Client: The target is the probable transcription termination protein NusA from Methanocaldococcus: MAKVRLTTEEIMKIGFFEKIANVPILDCVLNDERVAFIVKEGDVGAAIGKGGENVKTAEEKFGKKVDIIEYSDDWRKFIRNIFAPIQLDDVWVKRVGKDVVAFIKINPKVRRAVFGEKGKNLERALKILKRHTKITKIKVIVENQKFKRKRAKRPVVKDQQQEQTETKQETDVQQDVKETVKE

The starting design is a 72-residue minibinder: MKFEFDITPPNLLEALKEAKRMIEETKREIARKGGKAKEERQALRELRIVYGVIRRMLVRYYREEGLEHLLN

Structure prediction before any mutation:
């Protein structure tokens, strides 16, 4: 059902990558900075190659960063795969009027990575979703960090905060999340 | 690139036929222009790669649907 229009450039990149990775490539989406190859579920490891050698070879050939994106029939999983390794706090899909909208809730710290330079990463993500799903729009919701961090509500009852040692540990884990959203 | 194909699952065979037609037309242009066909020779190289990719996509579709007998 989804219409995929490939340019000669995209098709030639597919041809090159299939030759070195020996896995089927379902689609190629590119912009000025990156080339994304969509692969079947289960094929990511073979596409990347040992130590990432296939990706590195393709990056050298194309002069662009190369991403391998695993296709999934579960659109929430597919959206997370498209934005990997960026951690998304929540993902859901909802029909809004005529549109099927992907909602992506994110920590403010990853906002620039999600949008990319001049919004190009978000634009790429929407292009991929339009080709492979019925999604027509992406809505980004930037989480208020005070709200997110206050699941344990530190300034609430003093005794509860002191008794909830695991809550303090969870707060420390929130700071570790910053490390996981490295690009 | 001016060589674009609308590749959808129902249109893979049409895309393959179009790529083949363009290959044959480009070969005729090369024969007609001879040494002046630099752009046409480059286009032909690219078209052959395009044809191969589309053909492999179609072959995968036939195998996944159990229609391998159509590959001859």

Where is the site?

Consultant: It spans target strand residues R5, L6, T7 and L26, helical residues T8, I11, M12, I14, G15 and E18, and loop residues K3, V4, P24, I25 and K40. All structures and outcomes here come from computation, with no affinity measured. Each variant mutates the best binder so far, the incumbent, and is compared with it.

Client: The starting design has no reliable pose, so its contacts are unknown. Would D6→Y + I7→Q, in its strand and the following loop, loosen its grip?

Consultant: No, its predicted grip stays about the same, and the incumbent stands. Y6 lies against target K3 and R5, while Q7 forms a main-chain hydrogen bond with target V4, which needs no particular side chain.

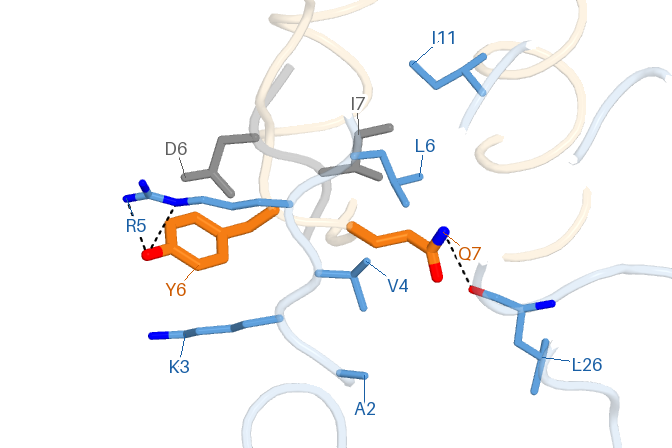
D6→Y + I7→Q near target K3, V4 and R5, with old side chains gray, new ones orange and target residues blue. Throughout, dashed lines are the polar contacts of just the one model drawn; only those that persist from model to model count as bonds in the text.

Client: With E4→Q + I7→W + E46→A, in the strand, loop and second helix, is binding tightened or loosened?

Consultant: Loosened, by the look of the prediction. The variant also lacks a dependable pose, so contacts cannot explain why.

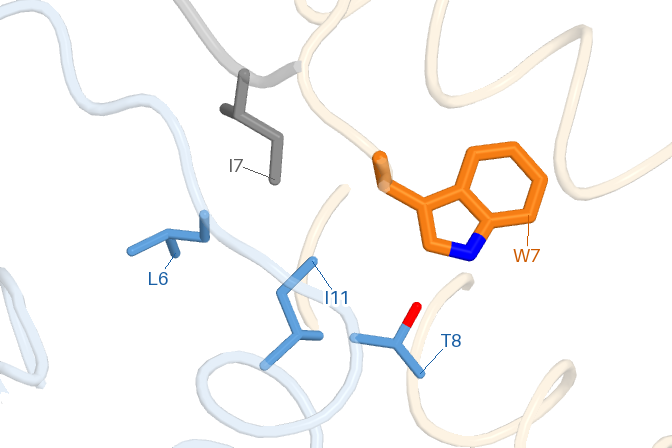
I7→W near target L6, T8 and I11, with the old binder overlaid on the new pose.

Client: What does E4→D + F5→D, both in the strand, do to affinity?

Consultant: It reduces predicted affinity, and no clear pose emerges. Aspartate generally suits strands poorly, which may contribute.

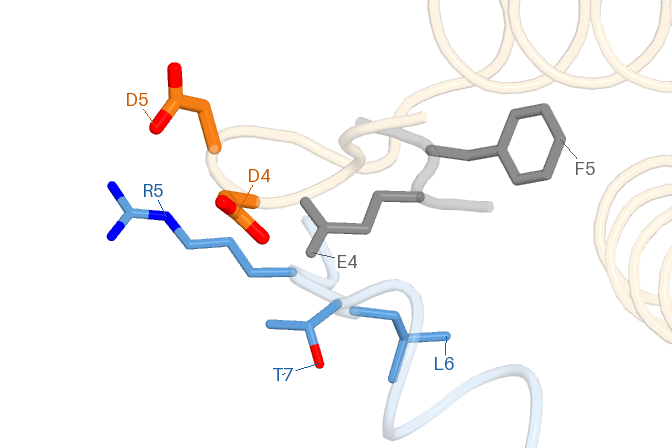
E4→D + F5→D near target R5, L6 and T7, with the old binder overlaid on the new pose.

Client: How is binding affected by E4→D + I7→E + R60→K, which reaches into the second helix?

Consultant: Negatively, in the model. Placement remains uncertain, and no single mutation can take the blame.

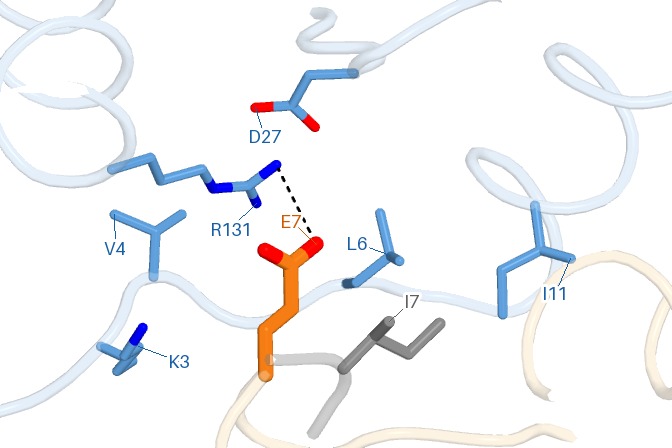
I7→E near target K3, V4, L6 and I11.

Client: I'm tempted to drop E4→Q + F5→Y + V50→F, in the strand and second helix. Would I miss a better binder?

Consultant: No, drop it; predicted binding declines. Without a trustworthy pose, the cause stays open.

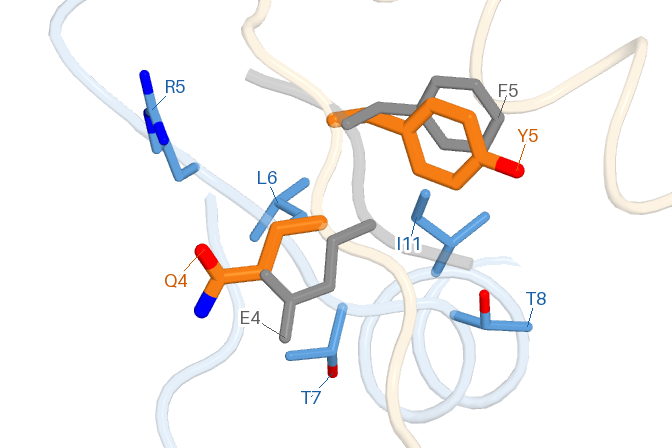
E4→Q + F5→Y near target R5, L6, T7 and I11.

Client: Would K36→E + E65→K, charge reversals in a loop and the second helix, cost the binder its grip?

Consultant: No, its modelled grip tightens, and this becomes the incumbent. It has a defined pose, with the binder's strand alongside the target's and its second helix against target I11, M12 and E18. Neither new residue holds a steady target contact, so the benefit may be indirect.

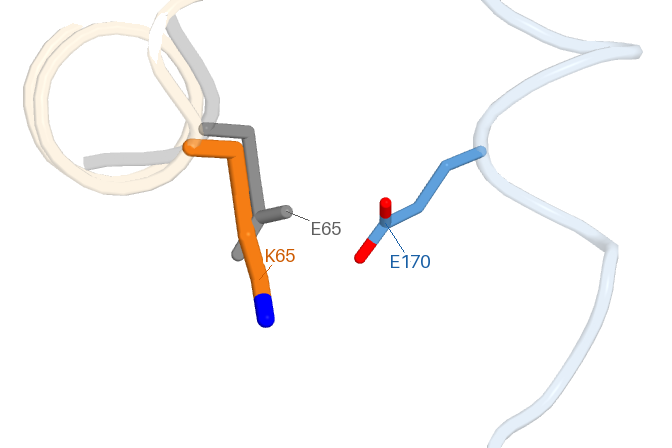
E65→K and target E170, with the old binder overlaid on the new pose.

Client: In that helix, V50 rests on target I11, while Y51 has no lasting contact. Does V50→D + Y51→I tighten or loosen binding?

Consultant: It loosens it greatly in the prediction, and the defined pose is lost. Burying a charge against hydrophobic I11 is a likely cost, though Y51→I could also disturb the binder's fold.

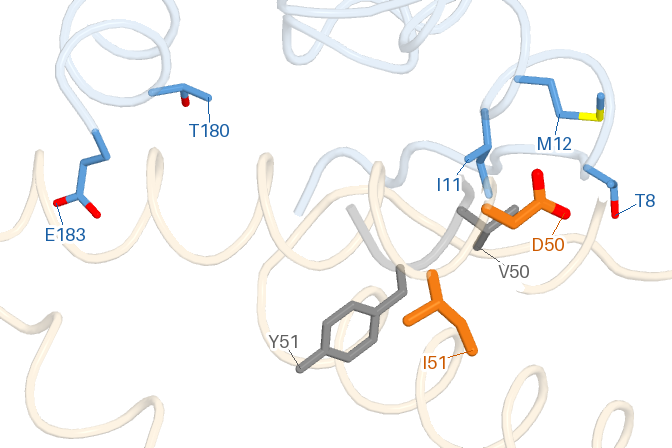
V50→D + Y51→I with target T8, I11 and M12.

Client: Binder E4 forms a salt bridge with target R5 and touches T7; L71, in the tail, has no regular partner. What does E4→K + V50→F + L71→Y do to affinity?

Consultant: It sharply reduces predicted affinity, leaving no reliable pose. Lysine may repel target R5, and phenylalanine may be too bulky where valine meets target I11.

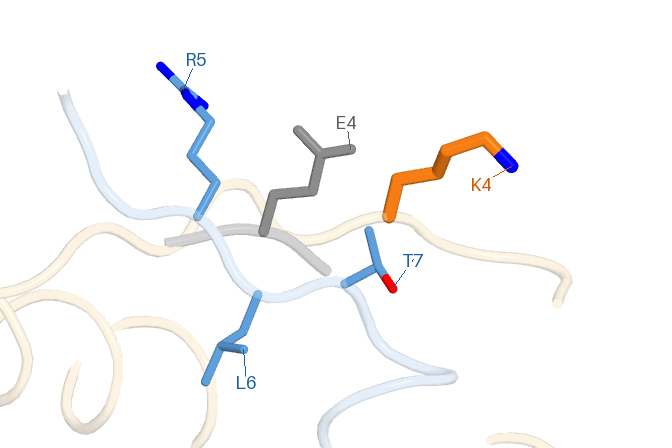
E4→K near target R5, L6 and T7, with the variant overlaid on the earlier pose.

Client: L16 and K20, in the binder's first helix, make no consistent target contact. How is binding affected by L16→R + K20→S?

Consultant: It isn't, really, in the model, so the incumbent stays. The replacements don't engage the target either, which probably explains it.

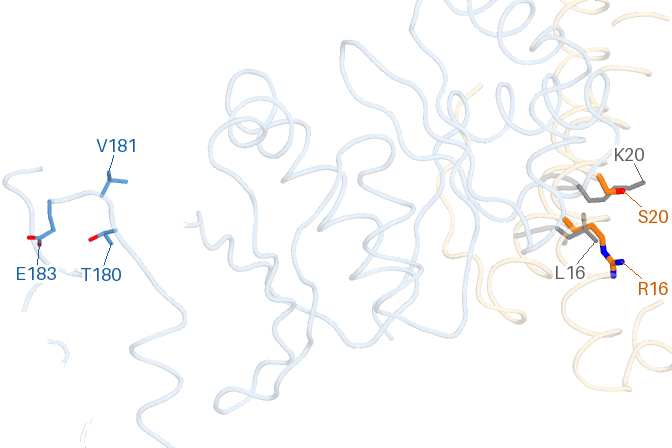
L16→R + K20→S with target T180, V181 and E183.

Client: E4→P + P9→V changes the partner of target R5 and a first-helix residue outside the interface. Would dropping it mean missing a better binder?

Consultant: No, expected binding declines, and the pose becomes uncertain. Proline at position 4 removes both the charge and a backbone NH, plausibly harming the strand, though P9→V may contribute.

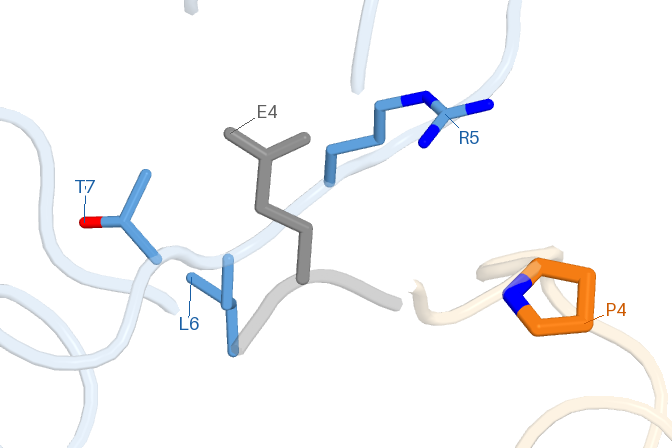
E4→P near target R5, L6 and T7, with the variant overlaid on the earlier pose.

Client: Would Y61→L + L71→V lose grip? Neither original residue, in the second helix or tail, steadily touches the target.

Consultant: No, predicted grip is about the same, and the incumbent remains. The new residues gain no stable contacts, but the pose shifts: binder E4 loses target R5 and T7, and binder I7 loses its backbone bond to target V4. The contacts don't explain why this costs so little.

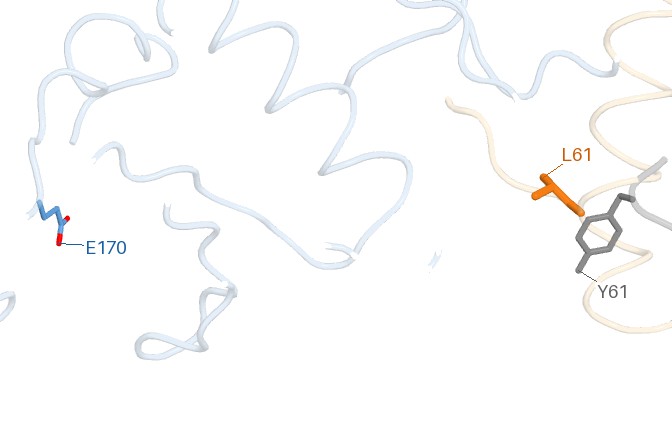
Y61→L with target E170.

Client: Binder E46 leans on target M12. R60 pairs with target E18, touches P24 and hydrogen-bonds to the I25 backbone, while first-helix P10 has no steady partner. With P10→L + E46→I + R60→H, is binding tightened or loosened?

Consultant: Loosened, going by the prediction, with no dependable pose. Histidine is shorter than arginine and mostly neutral, so losing the E18 salt bridge is a plausible cause, though it isn't isolated.

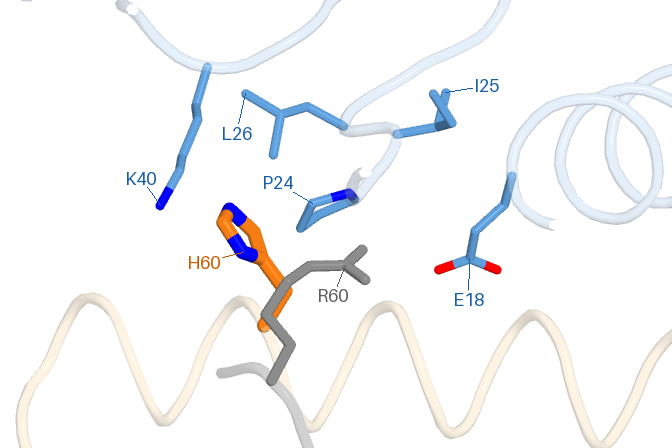
R60→H near target E18, P24 and I25.

Client: What does E46→P + V53→A + L71→E do to affinity? V53, in the second helix, sits against target I11 and I14.

Consultant: It raises predicted affinity, and all three are carried forward. P46 still meets target M12, while A53 only grazes target I11 and G15. The pose shifts: binder E4 gains target L6, I7 gains target I11, and binder T8 bonds to the target V4 backbone, while M57 leaves target L6. Closer seating of the strand and loop may explain the gain, but no one mutation can be credited.

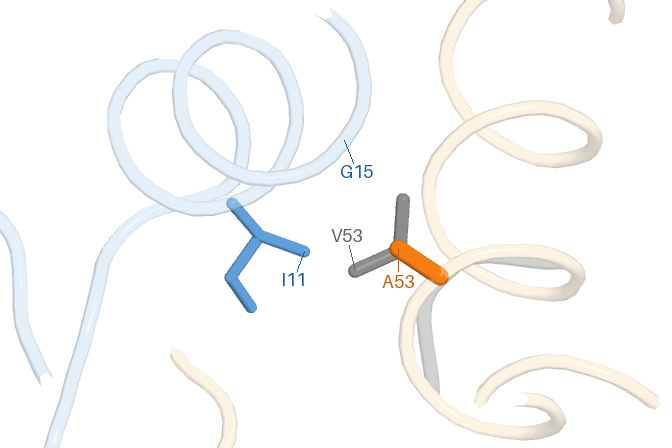
V53→A near target I11 and G15, with the old binder overlaid on the new pose.

Client: Binder E4 now contacts target R5, L6 and T7, and D6 lies against target K3 and R5. How is binding affected by E4→H + D6→H?

Consultant: Very negatively, in the model, and no convincing pose remains. This basic stretch of the target probably favors the negative charge that the histidines remove.

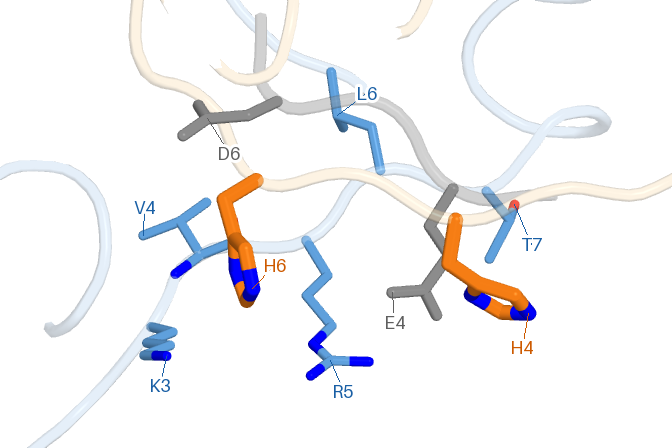
E4→H + D6→H beside target K3 through T7.

Client: Binder loop residue F3 hydrogen-bonds through its backbone to target T8. I7 does so to target V4, and nestles against V4, L6 and I11. If I drop F3→Y + I7→L, do I miss a better binder?

Consultant: No, computed binding declines. The bonds between backbones survive, but Y3 loses an additional bond to target T8, L7 stops packing against target V4, and binder D6 leaves target K3. Isoleucine's branching may fit better here, although F3→Y could share the blame.

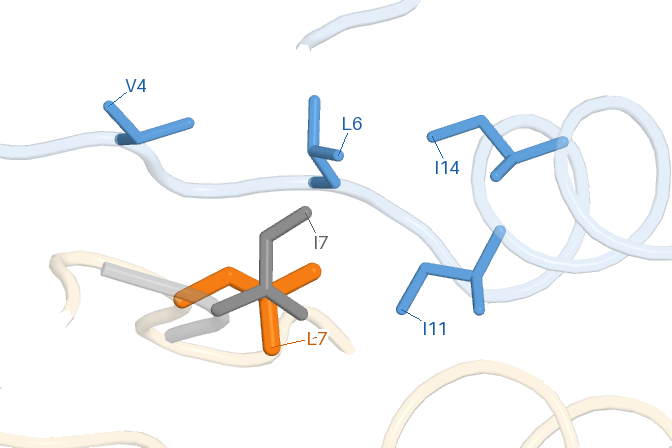
I7→L near target V4, L6, I11 and I14.

Client: First-helix E14 has no stable target contact, and A53 just brushes target I11 and G15. Would E14→P + A53→V lose grip?

Consultant: No, its predicted grip tightens greatly, making it the incumbent. The restored valine packs against target I11 and G15, though binder I7 loses I11. Valine probably fills space that alanine leaves beside the glycine, suggesting the earlier gain comes despite V53→A. P14 has no steady target contact, but an indirect contribution is possible.

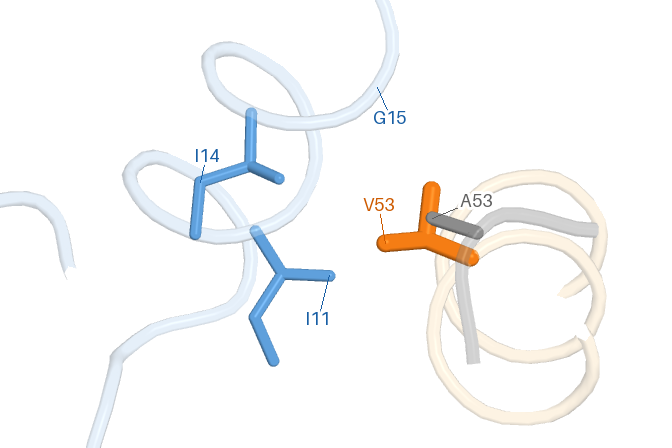
A53→V near target I11, I14 and G15.

Client: Binder T8, in the loop, bonds to the target V4 backbone; first-helix A31 and tail E71 lack lasting contacts. Does T8→S + A31→K + E71→L tighten or loosen binding?

Consultant: It loosens it, by the prediction. S8 only skims target A2, K3 and V4, and binder D6 bonds to the V4 backbone instead. Threonine's methyl group may help orient its hydroxyl, but the accompanying mutations leave that uncertain.

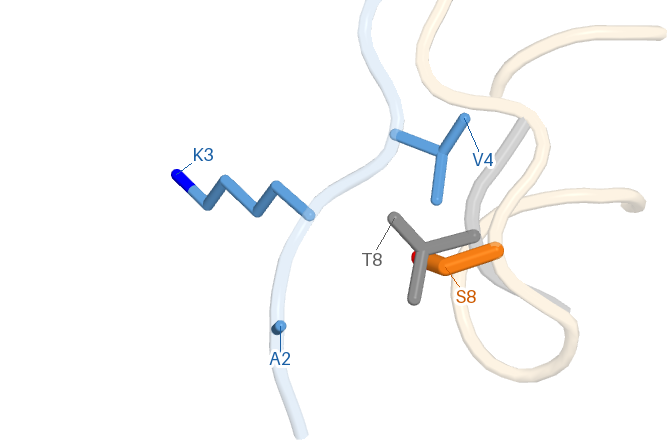
T8→S near target A2, K3 and V4.

Client: Which design comes out best overall?

Consultant: The one carrying E14→P + K36→E + E46→P + E65→K + L71→E, with V53 restored. It has a confidently modelled interface and is predicted to bind far better than the start: MKFEFDITPPNLLPALKEAKRMIEETKREIARKGGEAKEERQALRPLRIVYGVIRRMLVRYYREKGLEHLEN

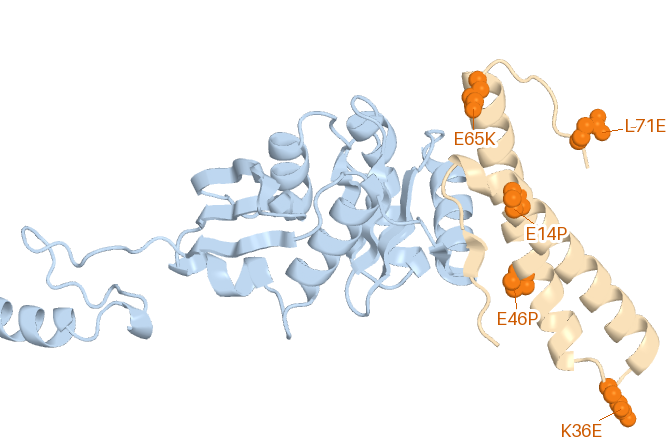
The final complex, with the target pale blue, the binder pale orange and side chains that differ from the start as orange spheres.

Client: So what does this target want from a binder?

Consultant: The predictions favor an extended segment paired with the target's strand: binder F3, F5 and I7 make backbone bonds to target T8, L6 and V4, respectively, and binder T8 also bonds to V4. Acidic E4 and D6 face target R5 and K3, while hydrophobic F5 covers target I11 and I7 covers V4 and L6.

They also favor a helix with a nonpolar face: binder P46 and I49 on target M12, compact V50 and V53 around target I11, and M57 on target I14. Beyond it, long charged side chains form salt bridges, binder R56 and R60 with target E18, and E64 with target K40.

They disfavor replacing binder E4, putting charge or bulk at position 50, and trimming R60 or T8, although each lesson rests on combined mutations. Most retained mutations lack steady target contacts, so positions outside the interface deserve attention too, provided the paired strand, nonpolar face and salt bridges are preserved.